# Side-chain swaps in an antibody against a DUF427 protein

The target was a DUF427 domain-containing protein from Herpetosiphon, or possibly one domain of it: MLREISIKAKHDNATLAKGIETQSVFRLEGNWYFDQAAVDMHNLRVTERTYVCPHKGTCFWIDLVTDAGVVADVGWVYTIVKPNYEHIKDKIAFYGGNRHATAEA

The starting binder was an antibody Fv: VH: EVQLQQSGAELVRAGSSVKMSCKASGYTSTVTYINWVKQRPGQGLEWIGYINTLTGNAKYNEKFKGKTTLTVDKSSSTAYMQLRSLTSEDSAVYFCARQESLFPWGVFDYWGQGTTLTVSS VL: DIQMTQTTSSLSASLGDRVTISCRASQDIYNYLNWYQQKPDGTVSLLIYYASKLQSGVPSRFSGSGSGTDYSLTISNLEQEDIATYFCQQGLRFPYTFGGGTKLEIK

Modelled complex:
């Protein structure tokens, strides 16, 4: 049986992303990488803030918009990838487990 | 080179409907949102809504809900906007504009040339 | 809705001048602020995105600055082709909203 993975915003329990593992989402280093079609961008905002990973490449941080304001760095997207990481390119990623602003369900 | 080619000017009667198009070319395989923007003569710009060209899901400015329907034909890379129950207040230039999912959110990086709509009584 | 205010609706300047156009948001927009140029023929193009990032192909005499609720577009060494109306736009919250525009003329 294939697992369904959901990422929820904690402040209002809204689904930010939902996918079937191996089909539209996969796990890497404890975190979840979703196809863009599986992500609801209604309250998510790609930024110009970057992180350069020595192994994976360069990602842009993604913010979450709430009624109270903006929560920084709740997800990320690698747009520049190093060799052997093409499979994560342009995927929307979120932390696994229970985090400050998001929770895996 | 990204280009957004909009359909030609329209002259229509009040109370009728019109459907205009925005054909996109030259963009990559990333998720693209086509946004629609209204400009009446001598006035500023109003955002109408967007359509996600991958999923067909639309988001509307509440002011234009009920007035507009956004659709996309993926096979021809063409987005459509239908306006219904036309009044003189709908006379304007309508732009389509591209928003890329991997660009900073909410940026219209390429614009169509605009479609002029004139609503006659 | 976030209201975007450009208090100067019209501005006259001479060739070679440095011009600054202001834009204020009714609440913090966290640098989700873009600038567009509309030429007299109606053509619209992106100049600046995310408050200060220059769009590819845009001359470096254009620059953007600001944060929070207050943002500016600066045109250094004004040229004839810069005759246009300039709009700011916020991309943070729906509905996306635009400033009222600032029309720039050369005297």

Binder residues carry H: for the heavy chain or L: for the light chain, and target residues have no prefix. Numbering is sequential along each chain rather than following an antibody scheme. All structures and outcomes here were predicted by a model, and none was tested experimentally.

The site spanned a helix bearing Q36 and A37, a strand bearing R45 and V46, and nearby strands and loops. In CDR-H3, H:S101 hydrogen-bonded to Q36, H:L102 lay against V77, T79 and D90, and H:W105 rested on M41 and R45. The light chain surrounded the loop residue E48 and reached H42, R45, V65, T66 and V70. Each design was made from, and compared with, the best one so far, called the incumbent.

## Design 1: H:W105D

Swapping the CDR-H3 tryptophan for aspartate gave a design that ranked far lower than the start. H:W105 had covered M41 and R45 while its backbone hydrogen-bonded to that of V46. No reliable pose emerged with aspartate, so its contacts are unknown, but a small charged group was probably a poor substitute for a broad ring.

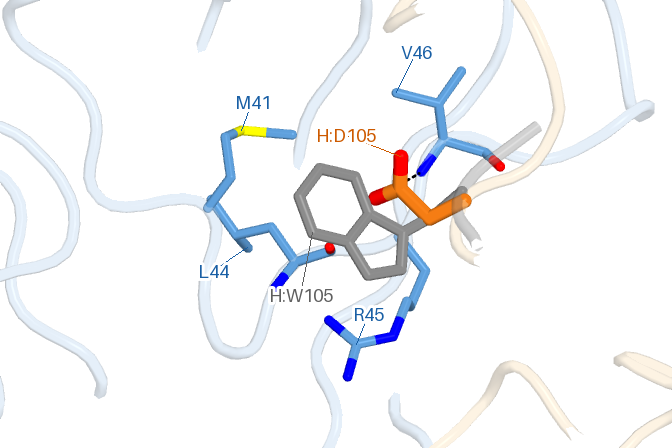
H:W105D is shown with the old side chain in gray, the new one in orange, and target residues M41, L44, R45 and V46 in blue. In every panel, a dashed line is a polar contact in that particular model; only those that persist from model to model count as bonds in the text.

## Design 2: H:W105V

Valine at the same position also scored far below the start. It touched R45 and V46 but lost M41 and the backbone hydrogen bond. Elsewhere, H:P104 and L:Y49 came away from E48, and L:L92 from V70. Hydrophobic character alone was apparently not enough.

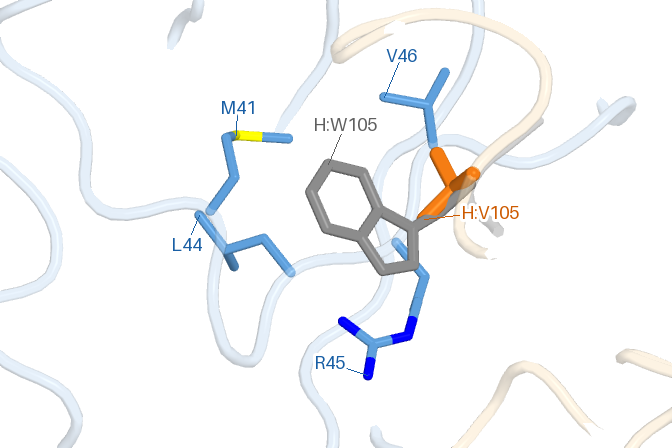
H:W105V appears beside target residues M41, L44, R45 and V46.

## Design 3: L:Y50N

With asparagine replacing this CDR-L2 tyrosine, the ranking was about the same, and the start remained the incumbent. The ring's contact with E48 disappeared, as did those of H:P104 and L:Y49. However, H:F103 now met E48 and L:K53 formed a salt bridge with it, which may have balanced the losses.

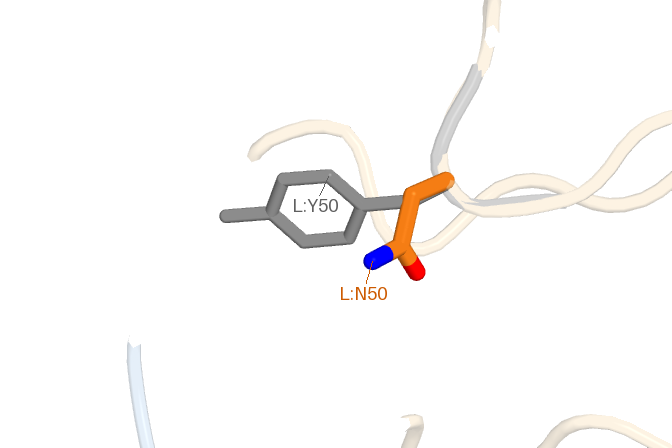
L:Y50N is shown with the old binder laid onto the new pose and no target residue near enough to draw.

## Design 4: H:L102Y

Tyrosine in place of the CDR-H3 leucine made the modelled interaction much weaker. It kept V77, T79 and D90, reached V46 and hydrogen-bonded to D90. Meanwhile, H:W105 lost its backbone bond to V46. The larger ring may have displaced the loop, at a cost its new contacts could not repay.

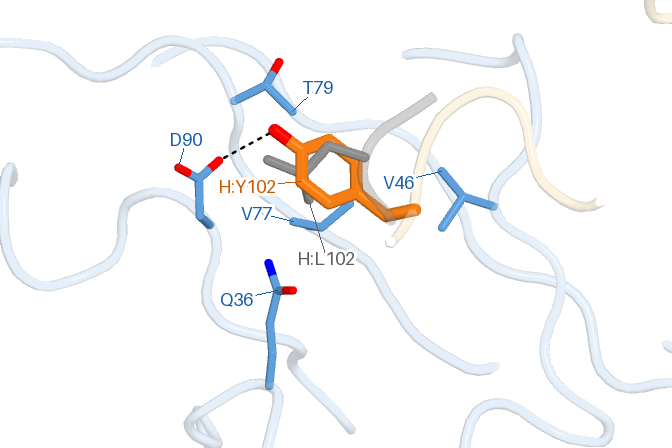
H:L102Y is drawn with target residues Q36, V46, V77, T79 and D90.

## Design 5: H:F103H

Changing the neighbouring phenylalanine to histidine produced a design that ranked higher and became the incumbent. Phenylalanine had only grazed V46, whereas histidine lay against E48 and F60 and hydrogen-bonded to E48. A ring able to donate a hydrogen bond plausibly suited this acidic spot. H:L102 also traded T79 for I92, while H:V31 and H:L54 loosened from the helix.

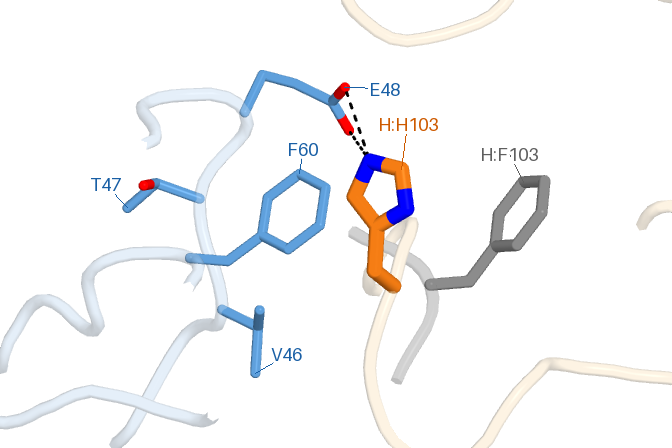
H:F103H is shown among target residues V46, T47, E48 and F60.

## Design 6: H:L54E and H:S101I

This pair, in CDR-H2 and CDR-H3, scored below the new incumbent. Position H:54 only brushed A37 with either side chain. H:I101 touched Q36 and M41 but lacked serine's hydrogen bond to Q36. H:V31 regained Q36, and H:K59 lost a hydrogen bond to H42. This design alone could not show which swap was responsible.

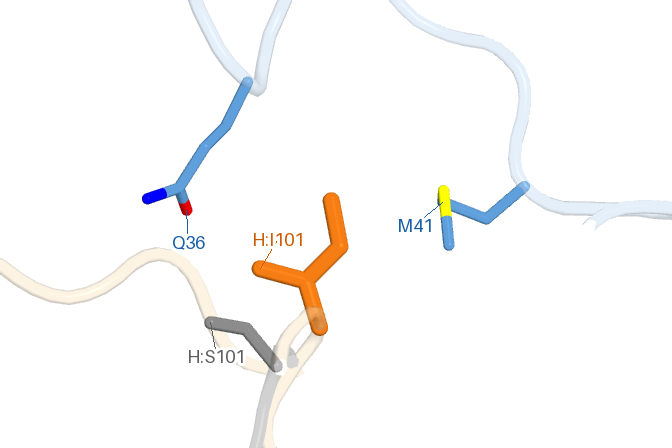
H:S101I appears with target residues Q36 and M41.

## Design 7: H:S101I and L:F94Y

Combining the same isoleucine with a tyrosine in CDR-L3 weakened the modelled interaction greatly. H:I101 met M41 without bonding to Q36, and L:Y94 sat against H42 as phenylalanine had. The hydrogen bonds from H:K59 to H42 and from H:H103 to E48 also vanished. These polar losses may explain the drop, though neither swap was tested alone.

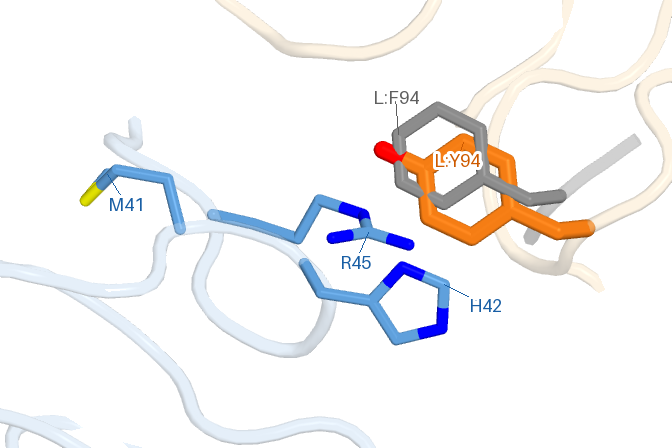
L:F94Y is drawn beside target residues M41, H42 and R45.

## Design 8: L:Y30K

A lysine at this CDR-L1 position ranked far below the incumbent. Both side chains contacted V70, while elsewhere H:L54 gained A37 and H:L102 lost I92. Those changes hardly explain so large a fall. Perhaps a flat ring covered the nonpolar valine better than a flexible, charged chain did.

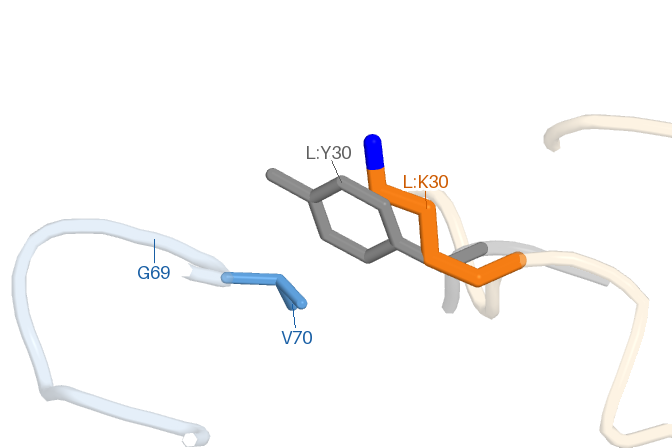
L:Y30K is shown next to target residues G69 and V70.

## Design 9: H:L54E and H:W105Y

Together, these heavy-chain swaps scored far below the incumbent. H:E54 made no lasting contact. H:Y105 left the tryptophan's place on M41 and R45 for T47 and E48, bonding to the E48 backbone. L:K53 gained a salt bridge to E48, but nonpolar contacts with I92, F60 and V70 were lost. Either swap could have contributed.

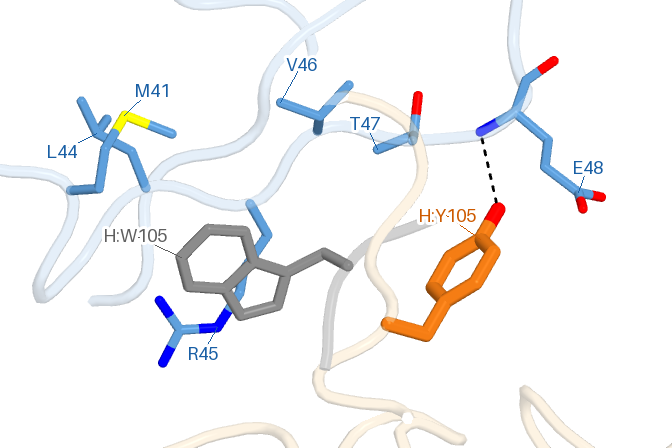
H:W105Y appears with target residues M41 and L44 through E48.

## Design 10: H:W105Y

On its own, the tyrosine swap also ranked far lower. The ring again moved to T47 and E48 and bonded to the E48 backbone. H:H103 lost its hydrogen bond to E48, and H:L102 left Q36 and I92. In this background, tyrosine's new contacts seemed to come at its neighbours' expense.

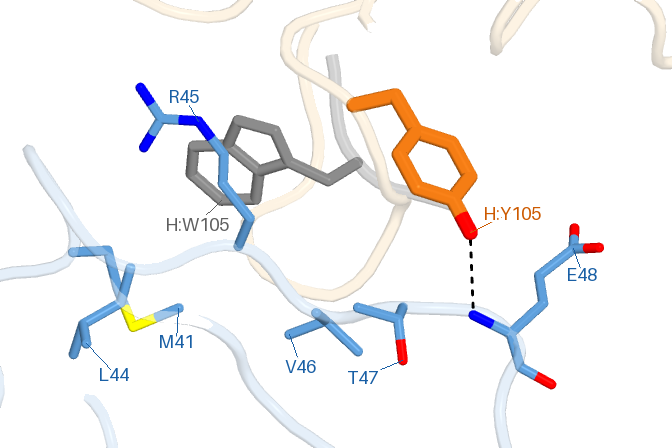
H:W105Y is drawn among target residues M41, L44, R45, V46, T47 and E48.

## Design 11: H:L54E

Glutamate alone at H:54 made the modelled interaction much weaker. Like leucine, it scarcely reached A37, and nothing changed elsewhere, so the contacts offer no explanation. Added negative charge may have been unwelcome at a site with several acidic residues. Design 6 had fallen less, hinting that H:S101I partly offset this swap.

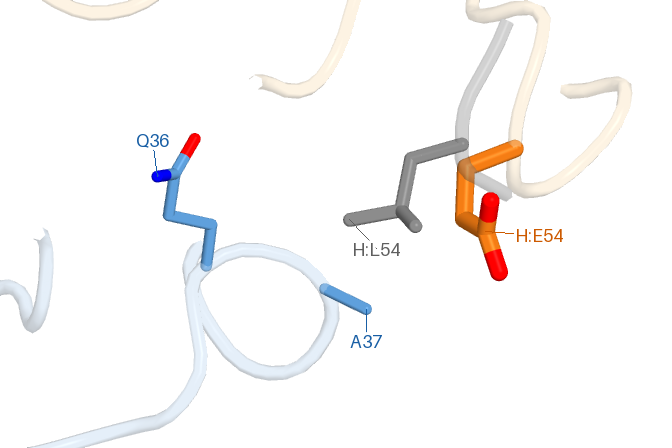
H:L54E is shown near target residues Q36 and A37.

## Design 12: L:G91S

Serine in place of this CDR-L3 glycine scored above the incumbent and was carried forward with H:F103H. Both residues made only glancing contact with R45, so the contacts do not account for the gain. One possibility is that serine, which allows fewer backbone conformations, steadied the loop.

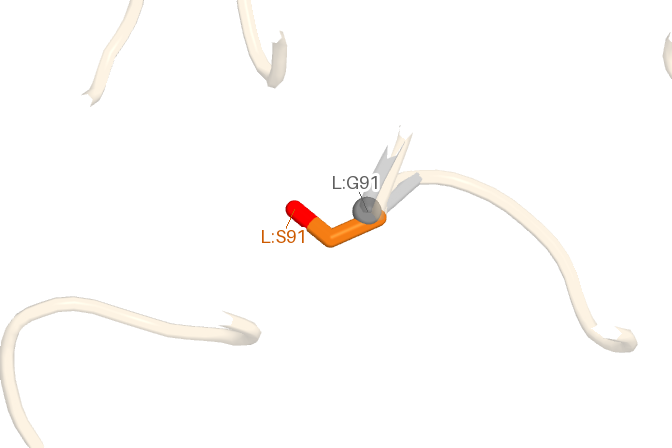
L:G91S is shown with no target residue close enough to draw.

## Design 13: H:L54Y and H:L102W

Replacing both leucines with aromatic residues lowered the ranking. H:Y54 had no stable contact with the target. H:W102 kept Q36, V77 and D90, added V46 and T79, and hydrogen-bonded to D90, but lost I92. As in design 4, a ring at H:102 reached further without a better result, although the second swap prevents assigning blame.

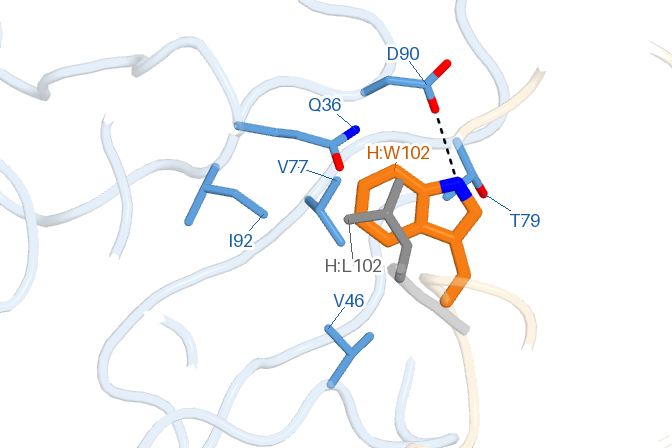
H:L102W appears with target residues Q36, V46, V77, T79, D90 and I92.

## Design 14: H:H103V

When valine replaced the CDR-H3 histidine, the design scored far below the incumbent. Valine merely skimmed V46, giving up F60 and the hydrogen bond to E48. H:P104 regained E48 and H:W105 its backbone bond to V46, while H:L102 lost I92. Histidine had now outranked two nonpolar residues, suggesting that its polar ring mattered.

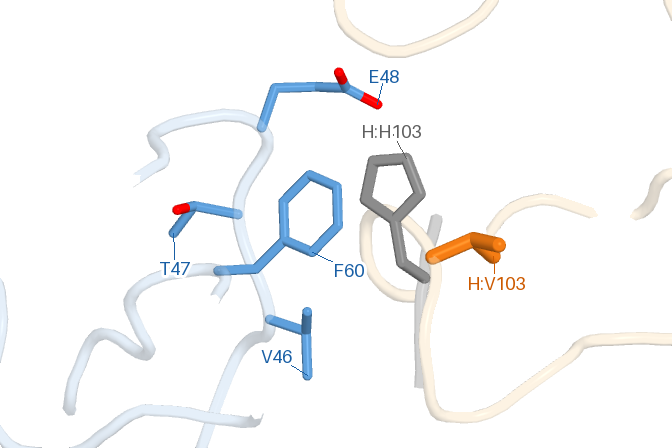
H:H103V is drawn with target residues V46, T47, E48 and F60.

## Design 15: L:S91F and L:R93S

The modelled interaction became much weaker with these two CDR-L3 swaps. L:R93 had lain against V65 and bonded to the T66 backbone, whereas serine only grazed R45. New hydrogen bonds joined the L:F91 backbone to R45 and L:Y32 to D63. Losing arginine's reach, adding phenylalanine's bulk, or both could have outweighed them.

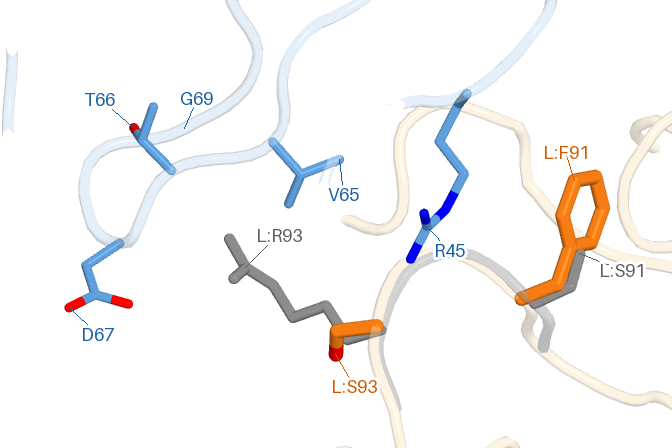
L:S91F and L:R93S are shown with target residues R45, V65, T66, D67 and G69.

## Design 16: H:W105Y and L:F94Y

With tyrosines at both positions, the design ranked higher and became the incumbent. H:Y105 moved from M41 and R45 to T47 and E48 and bonded to the E48 backbone, this time also pairing its own backbone with V46. L:Y94 stayed on H42, where a hydrogen bond from H:Y50 replaced the one from H:K59. The H:V31 backbone bonded to Q36, while H:H103 let go of E48.

Both swaps had earlier appeared in designs that ranked far lower. Their effects apparently depended on context, which now included each other and L:S91, so neither can take the credit alone.

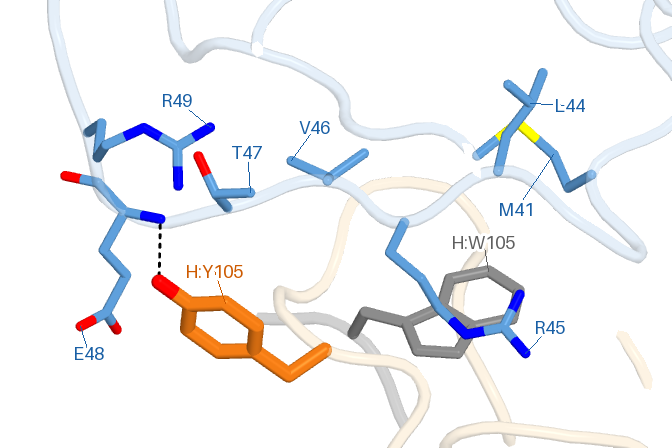
H:W105Y appears beside target residues M41 and L44 through R49.

## Design 17: H:L102E and H:P104Y

This double swap in CDR-H3 scored far below the incumbent. Leucine had contacted Q36, V77, D90 and I92, and proline had rested on T47 and E48. The variant could not be placed with confidence. Glutamate might have been repelled by D90, or removing proline might have changed the loop's shape.

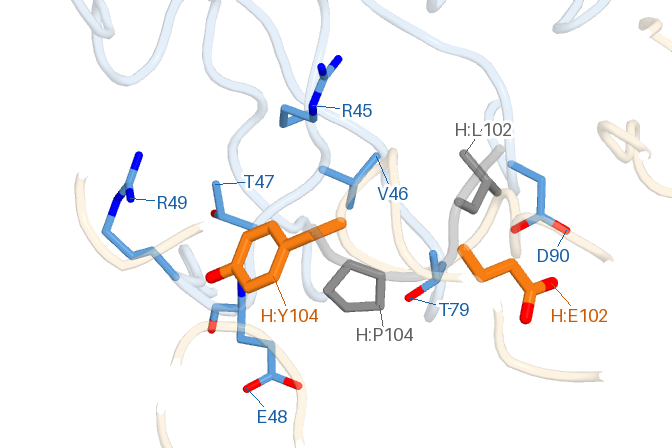
H:L102E and H:P104Y are laid onto the earlier design's pose, with target residues R45 through R49, T79 and D90.

## Design 18: H:S29Y

Tyrosine at this CDR-H1 position left the ranking essentially unchanged and was not kept. Serine had only brushed Q36 and D90, and tyrosine found no consistent partner. H:V31 lost its bond to Q36 and H:L102 its contact with I92, apparently at little net cost.

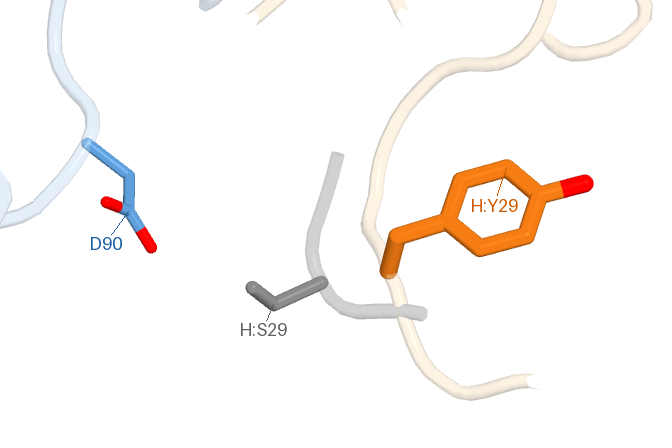
H:S29Y is drawn with target residue D90.

## The resulting antibody

The best overall was design 16, which ranked far higher than the start and carried H:F103H, H:W105Y, L:G91S and L:F94Y. Its interface was predicted with confidence.

Its sequence was: VH: EVQLQQSGAELVRAGSSVKMSCKASGYTSTVTYINWVKQRPGQGLEWIGYINTLTGNAKYNEKFKGKTTLTVDKSSSTAYMQLRSLTSEDSAVYFCARQESLHPYGVFDYWGQGTTLTVSS VL: DIQMTQTTSSLSASLGDRVTISCRASQDIYNYLNWYQQKPDGTVSLLIYYASKLQSGVPSRFSGSGSGTDYSLTISNLEQEDIATYFCQQSLRYPYTFGGGTKLEIK

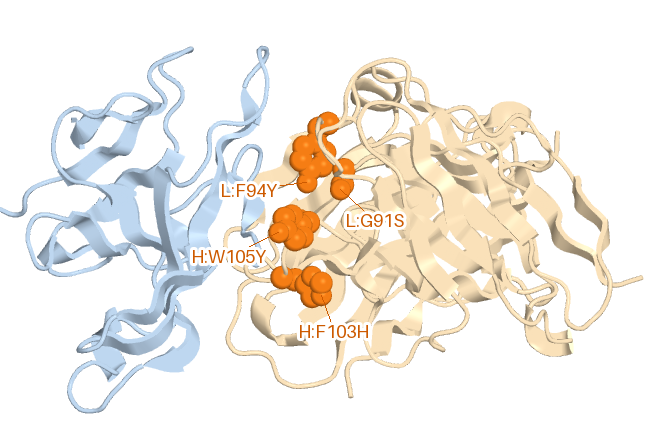
The whole final complex is shown with the target in pale blue, the binder in pale orange, and the side chains that differ from the start as orange spheres.

## What the predictions favor against this target

The predictions favored a CDR-H3 lying along V46, T47 and E48. At H:105 this meant an aromatic ring, with tyrosine preferred only in the company of L:Y94 and L:S91. Leucine suited H:102, beside V77 and I92. Histidine was the best residue tried at H:103, although its bond to E48 did not persist. H:S101, bonded to Q36, and H:P104, against T47 and E48, were retained but never changed alone.

On the light chain, the predictions favored tyrosine over lysine at L:30, against V70, and serine over glycine at L:91. In the final model, the backbones of L:S91 and L:L92 held R45, and the long L:R93 reached the backbones of T66 and D67. L:Y94 and H:Y50 met H42, L:Y49 bonded to E48, and L:K53 and H:K59 supplied positive charges for E48 and D40.

The predictions argued against small residues at H:105, bulky rings at H:102, valine at H:103 and glutamate at H:54, as well as the pairs H:L102E with H:P104Y and L:S91F with L:R93S. Positions L:50 and H:29 each tolerated the one swap tried. A new hydrogen bond did not by itself raise the ranking, so a swap is best judged by its predicted effect on the whole interface.